# Mutating a minibinder against a Bradyrhizobium AMP-binding enzyme domain

The target was the AMP-binding enzyme C-terminal domain-containing protein from Bradyrhizobium.

Target sequence: MTQRMNYRSVTPAAGREKDVIVRGGSAISPIEIERALLSHPLVRDAAVFGAPDPVLGQRVAAVVQLEGGSDEAAIDNILGATREQLADYKVPELLVVVDAVPRNPLGEIDRHALAQLIFGIPAHQRLQ

Starting binder: MTIFSYTVYFRVEGRLHVMRFVFTVEDDDLSDEERHRLFLRGLRIAVRAAYRRDLRLLREAAQ

Predicted starting complex, target first:
């Protein structure tokens, strides 16, 4: 059974609530960060999610596919450009370069499942 | 032979650190689903290893 959304005073929100990253009490949209990363000519694909942090709750993590090889100068360039677009607390603190960003057969990124897979957050501990 | 590569970057006190992970599977005939599952397993290992090192470096920097 499909759950229906109520569109009364809709404010465009970044993605679904379960994908929201909460860092030091601040809510961060992974989609906003993905768009900033994807605007860089060296970035071919990107997926952003929250990594657990003992002090902040979560920190911003990204998985990226680059147009070329990975080196420190390219990463500094990408993160520097991202800082020009985003508040500092939104800039990825952990960045993983991979050959392909993980997507399901429908081409979608399940950020919650990715975070759970990596960090083992049990689904039954969610109140919903 | 199928090869999965991950290069993890993280920043501690303004310095960029890097860790590289390479995992190999001898089977070349993996289905798309098997490849995806193994890729995610390797990603989990790489990110968790880098995450533990990130936390250790932060503690050492605070001393």
């Amino acid at each position: 059974m499909t759950q229906r959304m109520n569109y009364r005073s809709v404010t465009p929100a970044a993605g679904r609530e379960k994908d929201v990253i909460v860092r030091g009490g601040s809510a961060i949209s992974p989609i906003e960060i993905e768009r900033a990363l994807l605007s860089h000519p060296l970035v071919r694909d990107a997926a952003v999610f929250g990594a657990p942090d003992p002090v902040l709750g979560q920190r911003v993590a990204a998985v990226v596919q680059l147009e070329g090889g990975s080196d420190e100068a390219a990463i500094d360039n990408i993160l520097g450009a991202t800082r020009e677009q985003l508040a500092d607390y939104k800039v990825p603190e952990l960045l993983v370069v991979v050959d392909a960003v993980p997507r399901n057969p429908l081409g979608e990124i399940d950020r919650h499942a990715l975070a759970q897979l990596i960090f083992g957050i049990p689904a039954h501990q969610r109140l919903q | 032979m199928t090869i999965f590569s991950y290069t993890v970057y993280f920043r501690v006190e303004g310095r960029l650190h890097v860790m590289r992970f390479v995992f190999t599977v001898e089977d070349d005939d993996l289905s798309d689903e098997e490849r995806h599952r193994l890729f995610l397993r390797g990603l989990r290992i790489a990110v968790r290893a880098a995450y533990r090192r990130d936390l250790r470096l932060l503690r050492e920097a605070a001393q």

All structures and effects on binding below are computed estimates, presumably reasonable but not measured.

## Where the binder's first strand meets its helix

With V8R and L43K, predicted affinity decreased. Binder Arg8 kept valine's contacts with target Leu94 and Val96 and hydrogen-bonded to the Ile118 backbone, but Lys43 gave up leucine's packing against Ile118. The binder shifted, and its Phe39 and Leu40 left target Pro102. Two charges probably suited this nonpolar patch poorly.

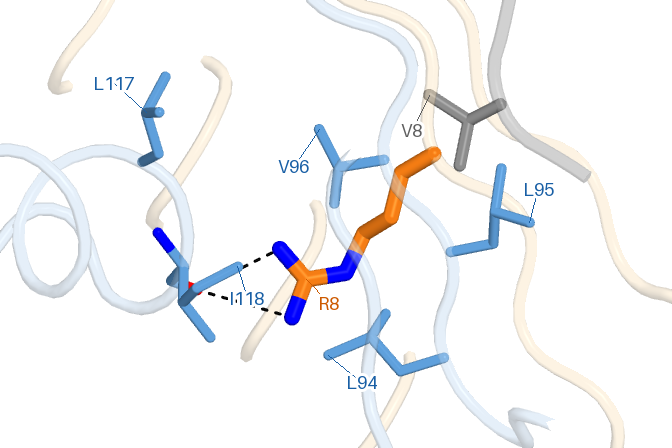
V8R near target Leu94, Val96 and Ile118, with the old side chain gray, the new one orange and target residues blue. Only one of the repeated predictions is pictured each time, with dashes for its possible hydrogen bonds; some don't hold up in repeat predictions, and the text doesn't count them.

The I3Q, F39W and L43E mutant fell far below the start in silico. Binder Ile3 had no stable contact, whereas Phe39 had covered target Val98 and Pro102, and Leu43 had met target Ile118. The mutant could not be placed reliably, so the cost of burying glutamate is only a plausible explanation.

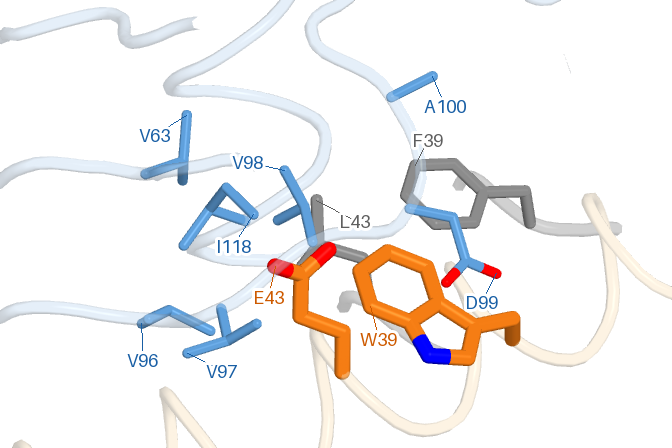
L43E and F39W beside target Val96, Val98 and Ile118.

Combining A50L with Y51E gave a large predicted loss and no trustworthy binding mode. Binder Ala50 had made no lasting contact, but Tyr51 had rested against target Pro52 and Phe119 and hydrogen-bonded to the Pro52 backbone. Glutamate could presumably replace neither the ring nor its hydroxyl donor.

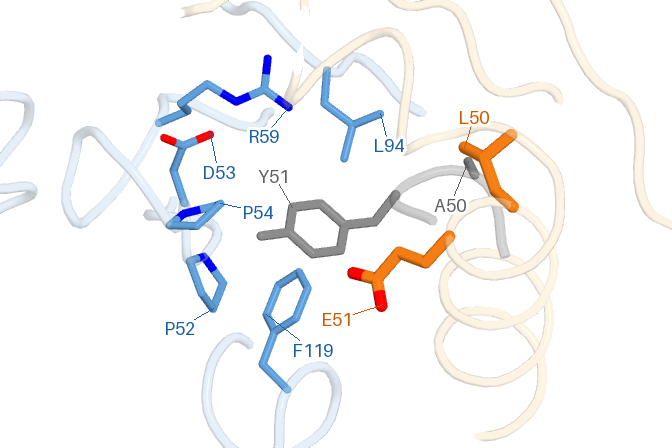
Y51E and A50L laid onto the earlier pose, near target Pro52 and Phe119.

## The paired strands and their neighbors

V8W with Y9F was expected to reduce affinity sharply, and the complex became uncertain. Binder Tyr9 had paired its backbone with target Leu95, contacted Glu72, Ile75 and Val97, and hydrogen-bonded to Ser70. Phenylalanine lacks the hydroxyl, and tryptophan may have crowded the space that binder Val8 filled.

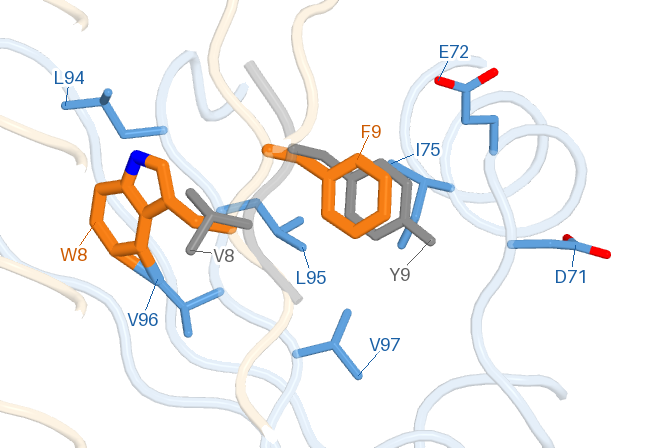
Y9F and V8W near target Glu72, Ile75, Leu94 and Val96.

The mutant carrying Y9L, R11K and L16P was inferior by the score. Binder Leu9 kept the strand pairing but lost the bond to target Ser70. Binder Lys11 made a backbone hydrogen bond with target Glu93 but lacked arginine's salt bridge to Asp76. Proline, generally a poor strand residue, lost binder Leu16's contacts with target Glu72 and Ile75. Any of these could have contributed.

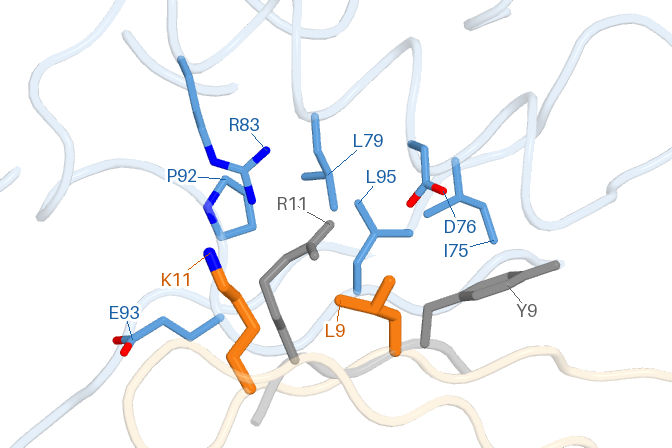
Y9L and R11K near target Ile75, Asp76, Arg83 and Glu93.

For V8L plus L43M, predicted affinity dropped steeply, leaving no dependable structure to inspect. Both mutations preserved nonpolar character, which suggests that the surface around target Leu94, Val96 and Ile118 demands a particular shape as well.

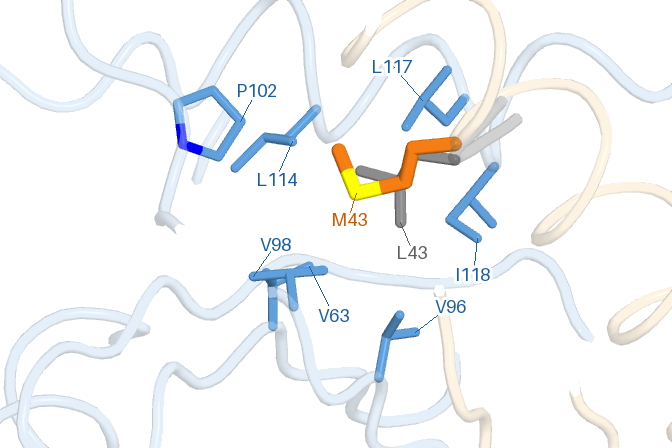
L43M among target Val63, Val96, Pro102 and Ile118.

Y9K and F39T together underperformed in silico. Binder Lys9 retained the backbone pairing and target Ile75 but lost Ser70, Glu72 and Val97. Binder Thr39 only grazed target Ala100, apparently too short to reach Val98 and Pro102 as phenylalanine had.

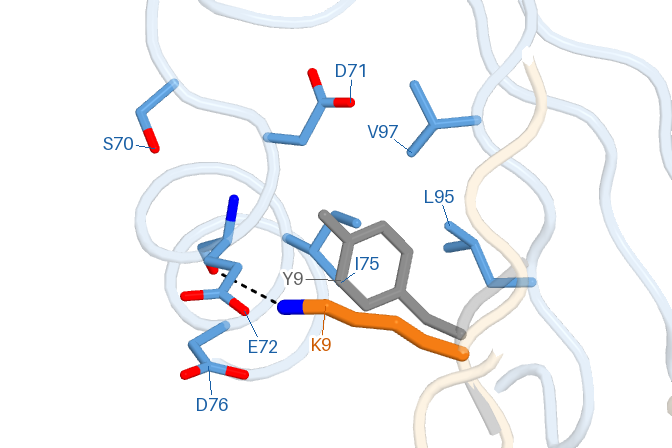
Y9K near target Ser70, Glu72, Ile75 and Val97.

## The helix over target Leu117 and Ile118

L43P with R44V brought a large predicted loss, and the binder's position was unresolved. Binder Arg44 had hydrogen-bonded to the backbones of target Leu117 and Ile118, which valine's side chain cannot do. Proline may also have distorted the binder helix.

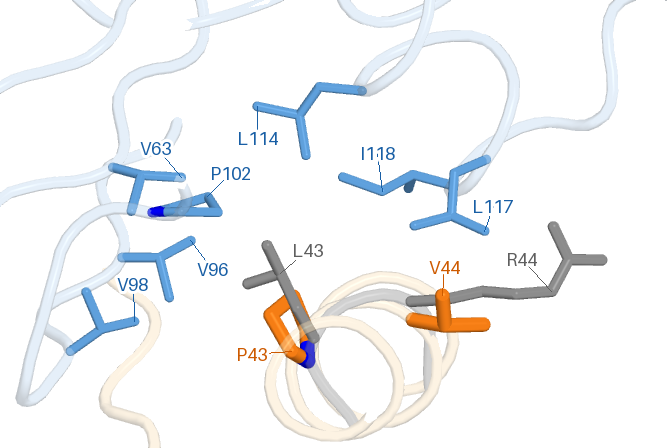
R44V and L43P laid onto the earlier pose, near target Leu117 and Ile118.

At the same positions, L43Y and R44T were far inferior by the score, again without a credible complex. Tyrosine may have been too bulky beside target Ile118, and threonine too short to supply arginine's hydrogen bonds. The start remained the best design so far.

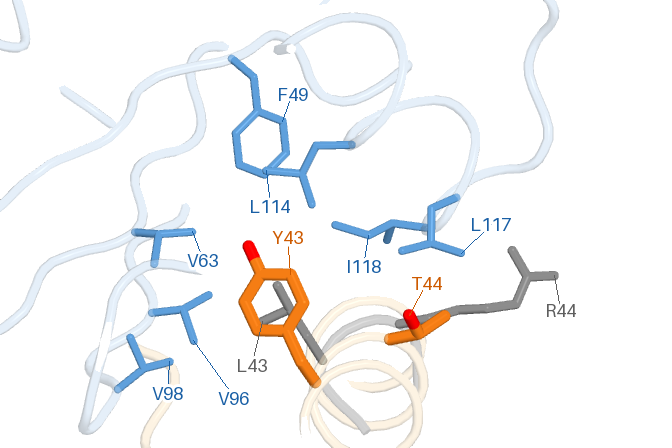
L43Y and R44T near target Val63, Leu117 and Ile118.

## The rim of the interface

With M1P, S5T and L16A, predicted affinity increased, making this the best design so far. Binder position 1 still made no stable contact, while Thr5 brushed target Val97, Val98 and Asp99, where serine had brushed only Val97. Binder Ala16 lost target Glu72 and Ile75, although binder Val18 picked up Glu72 and Tyr9 traded target Val97 for Leu79. These contacts do not clearly explain the gain.

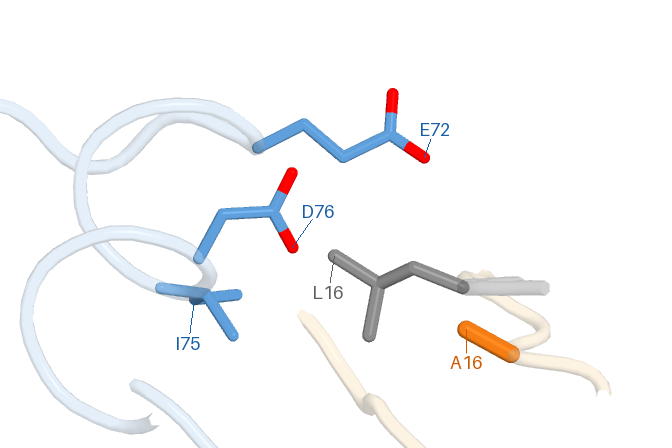
L16A beside target Glu72, Ile75 and Asp76.

On that background, A16L and L58R were expected to enhance affinity, and both were carried forward. The restored binder Leu16 regained target Glu72 and Ile75, and binder Tyr9 gained a hydrogen bond to target Ser70. Where leucine had only skimmed the surface, binder Arg58 formed a salt bridge with target Glu93 and lay against Arg59 despite their like charges. Either mutation could have supplied the benefit.

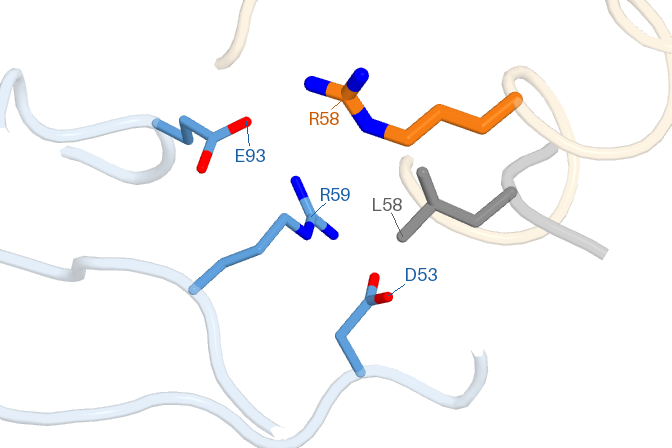
L58R near target Asp53, Arg59 and Glu93.

Y6E with V18W underperformed the best design so far in silico. Binder Tyr6 had leaned on target Val98, which glutamate hardly reached. Binder Trp18 met target Glu72 more fully than valine had, but perhaps this could not offset the lost aromatic contact.

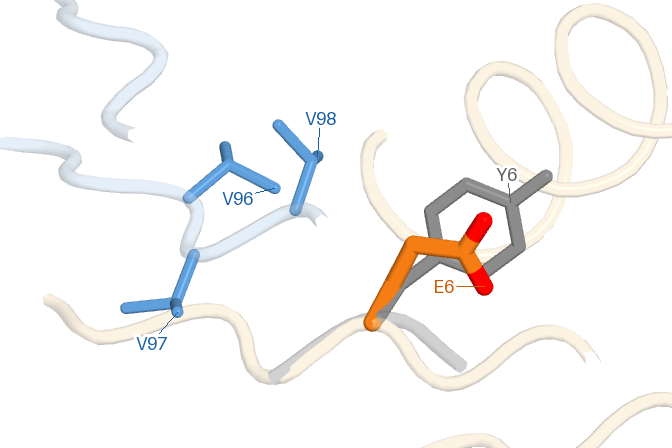
Y6E alongside target Val96, Val97 and Val98.

## The strand and the helix's C-terminal end

Introducing V8F, D54E and R58Y lowered predicted affinity greatly. Binder Phe8 still touched target Leu94 and Val96, and Glu54 kept the salt bridge to target Arg59, but Tyr58 lost arginine's contacts. Binder Leu43 also left target Ile118, and Arg44 lost its bond to target Leu117. The larger ring at position 8 may have displaced the helix.

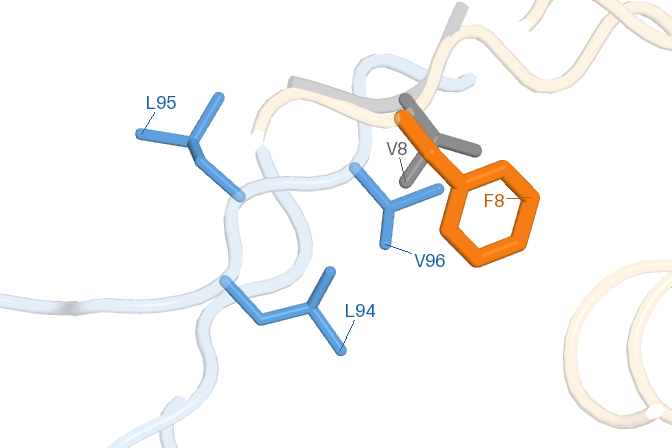
V8F against target Leu94, Leu95 and Val96.

The Y9R and L55M mutant was far inferior by the score. Binder Met55 contacted target Pro54 as leucine had. Binder Arg9 gained a salt bridge to target Asp76 but lost Ser70, Glu72 and Val97, suggesting that a charge pair was a poor substitute for tyrosine's fit.

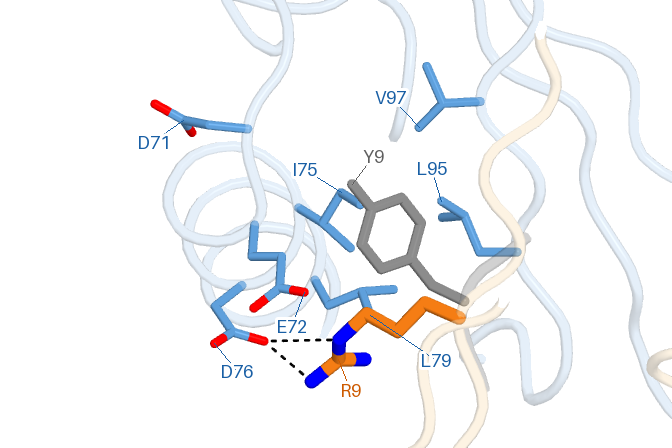
Y9R near target Glu72, Ile75, Asp76 and Val97.

## The target loop around Pro102

F39R with R58Q produced a predicted gain and became the best design so far. Binder Arg39 lay along target Ala100 and Pro102 instead of Val98 and Pro102, so a long side chain apparently sufficed without a ring. Binder Leu43 gained target Val63 and Pro102, and Thr5 gained a backbone hydrogen bond to target Asp99. Binder Gln58 gave up the salt bridge to target Glu93 but may have relieved repulsion from Arg59. Neither mutation was tested alone.

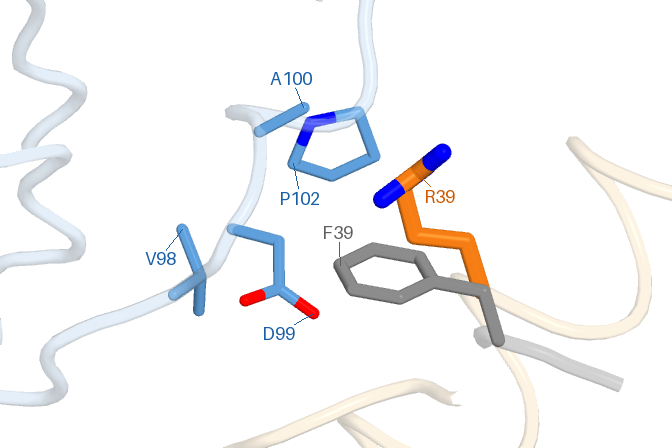
F39R beside target Val98, Ala100 and Pro102.

R11V with L40Y was expected to reduce affinity greatly and was not kept. Binder Tyr40 retained target Pro102 and Leu117 and added Leu114, whereas Val11 lost the salt bridge to target Asp76. The missing bridge, crowding by tyrosine, or both may have been responsible.

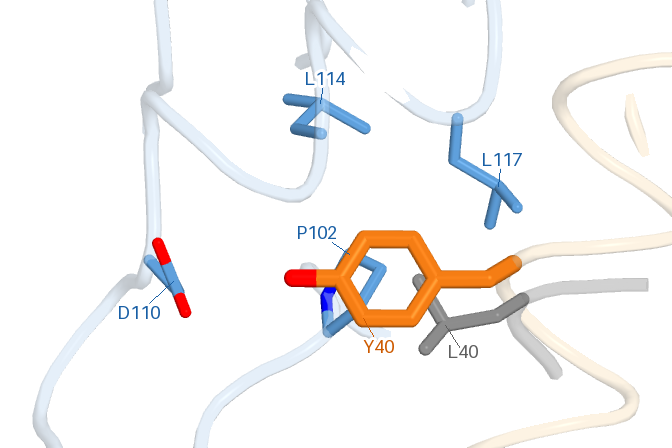
L40Y among target Pro102, Leu114 and Leu117.

## The whole interface

The best design overall carried M1P, S5T, F39R and L58Q relative to the start, which it far outperformed in silico, with a confidently predicted interface.

Final binder: PTIFTYTVYFRVEGRLHVMRFVFTVEDDDLSDEERHRLRLRGLRIAVRAAYRRDLRLQREAAQ

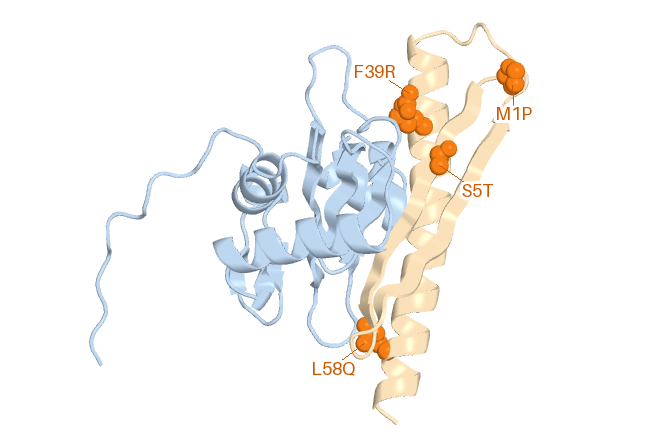
The final complex, with the target pale blue, the binder pale orange and side chains that differ from the start as orange spheres.

The predictions favor a binder strand paired with the backbone of target Leu95 and Val97. That strand did best with aromatic Tyr6, small branched Val8, Tyr9 reaching target Ser70, and Arg11 bridging to target Asp76.

On the binder helix, they favor leucines at 40 and 43 against the nonpolar surface around target Pro102, Leu117 and Ile118, with Arg44 and Tyr51 hydrogen-bonding to the target backbone. A long arginine at binder position 39 together with a neutral glutamine at 58 was also preferred.

They argue against enlarging binder Val8, replacing Tyr9 or Leu43, shortening Arg11 or Arg44, and swapping Tyr6 or Tyr51 for glutamate. Since every mutant combined several mutations, these preferences for individual positions remain inferences.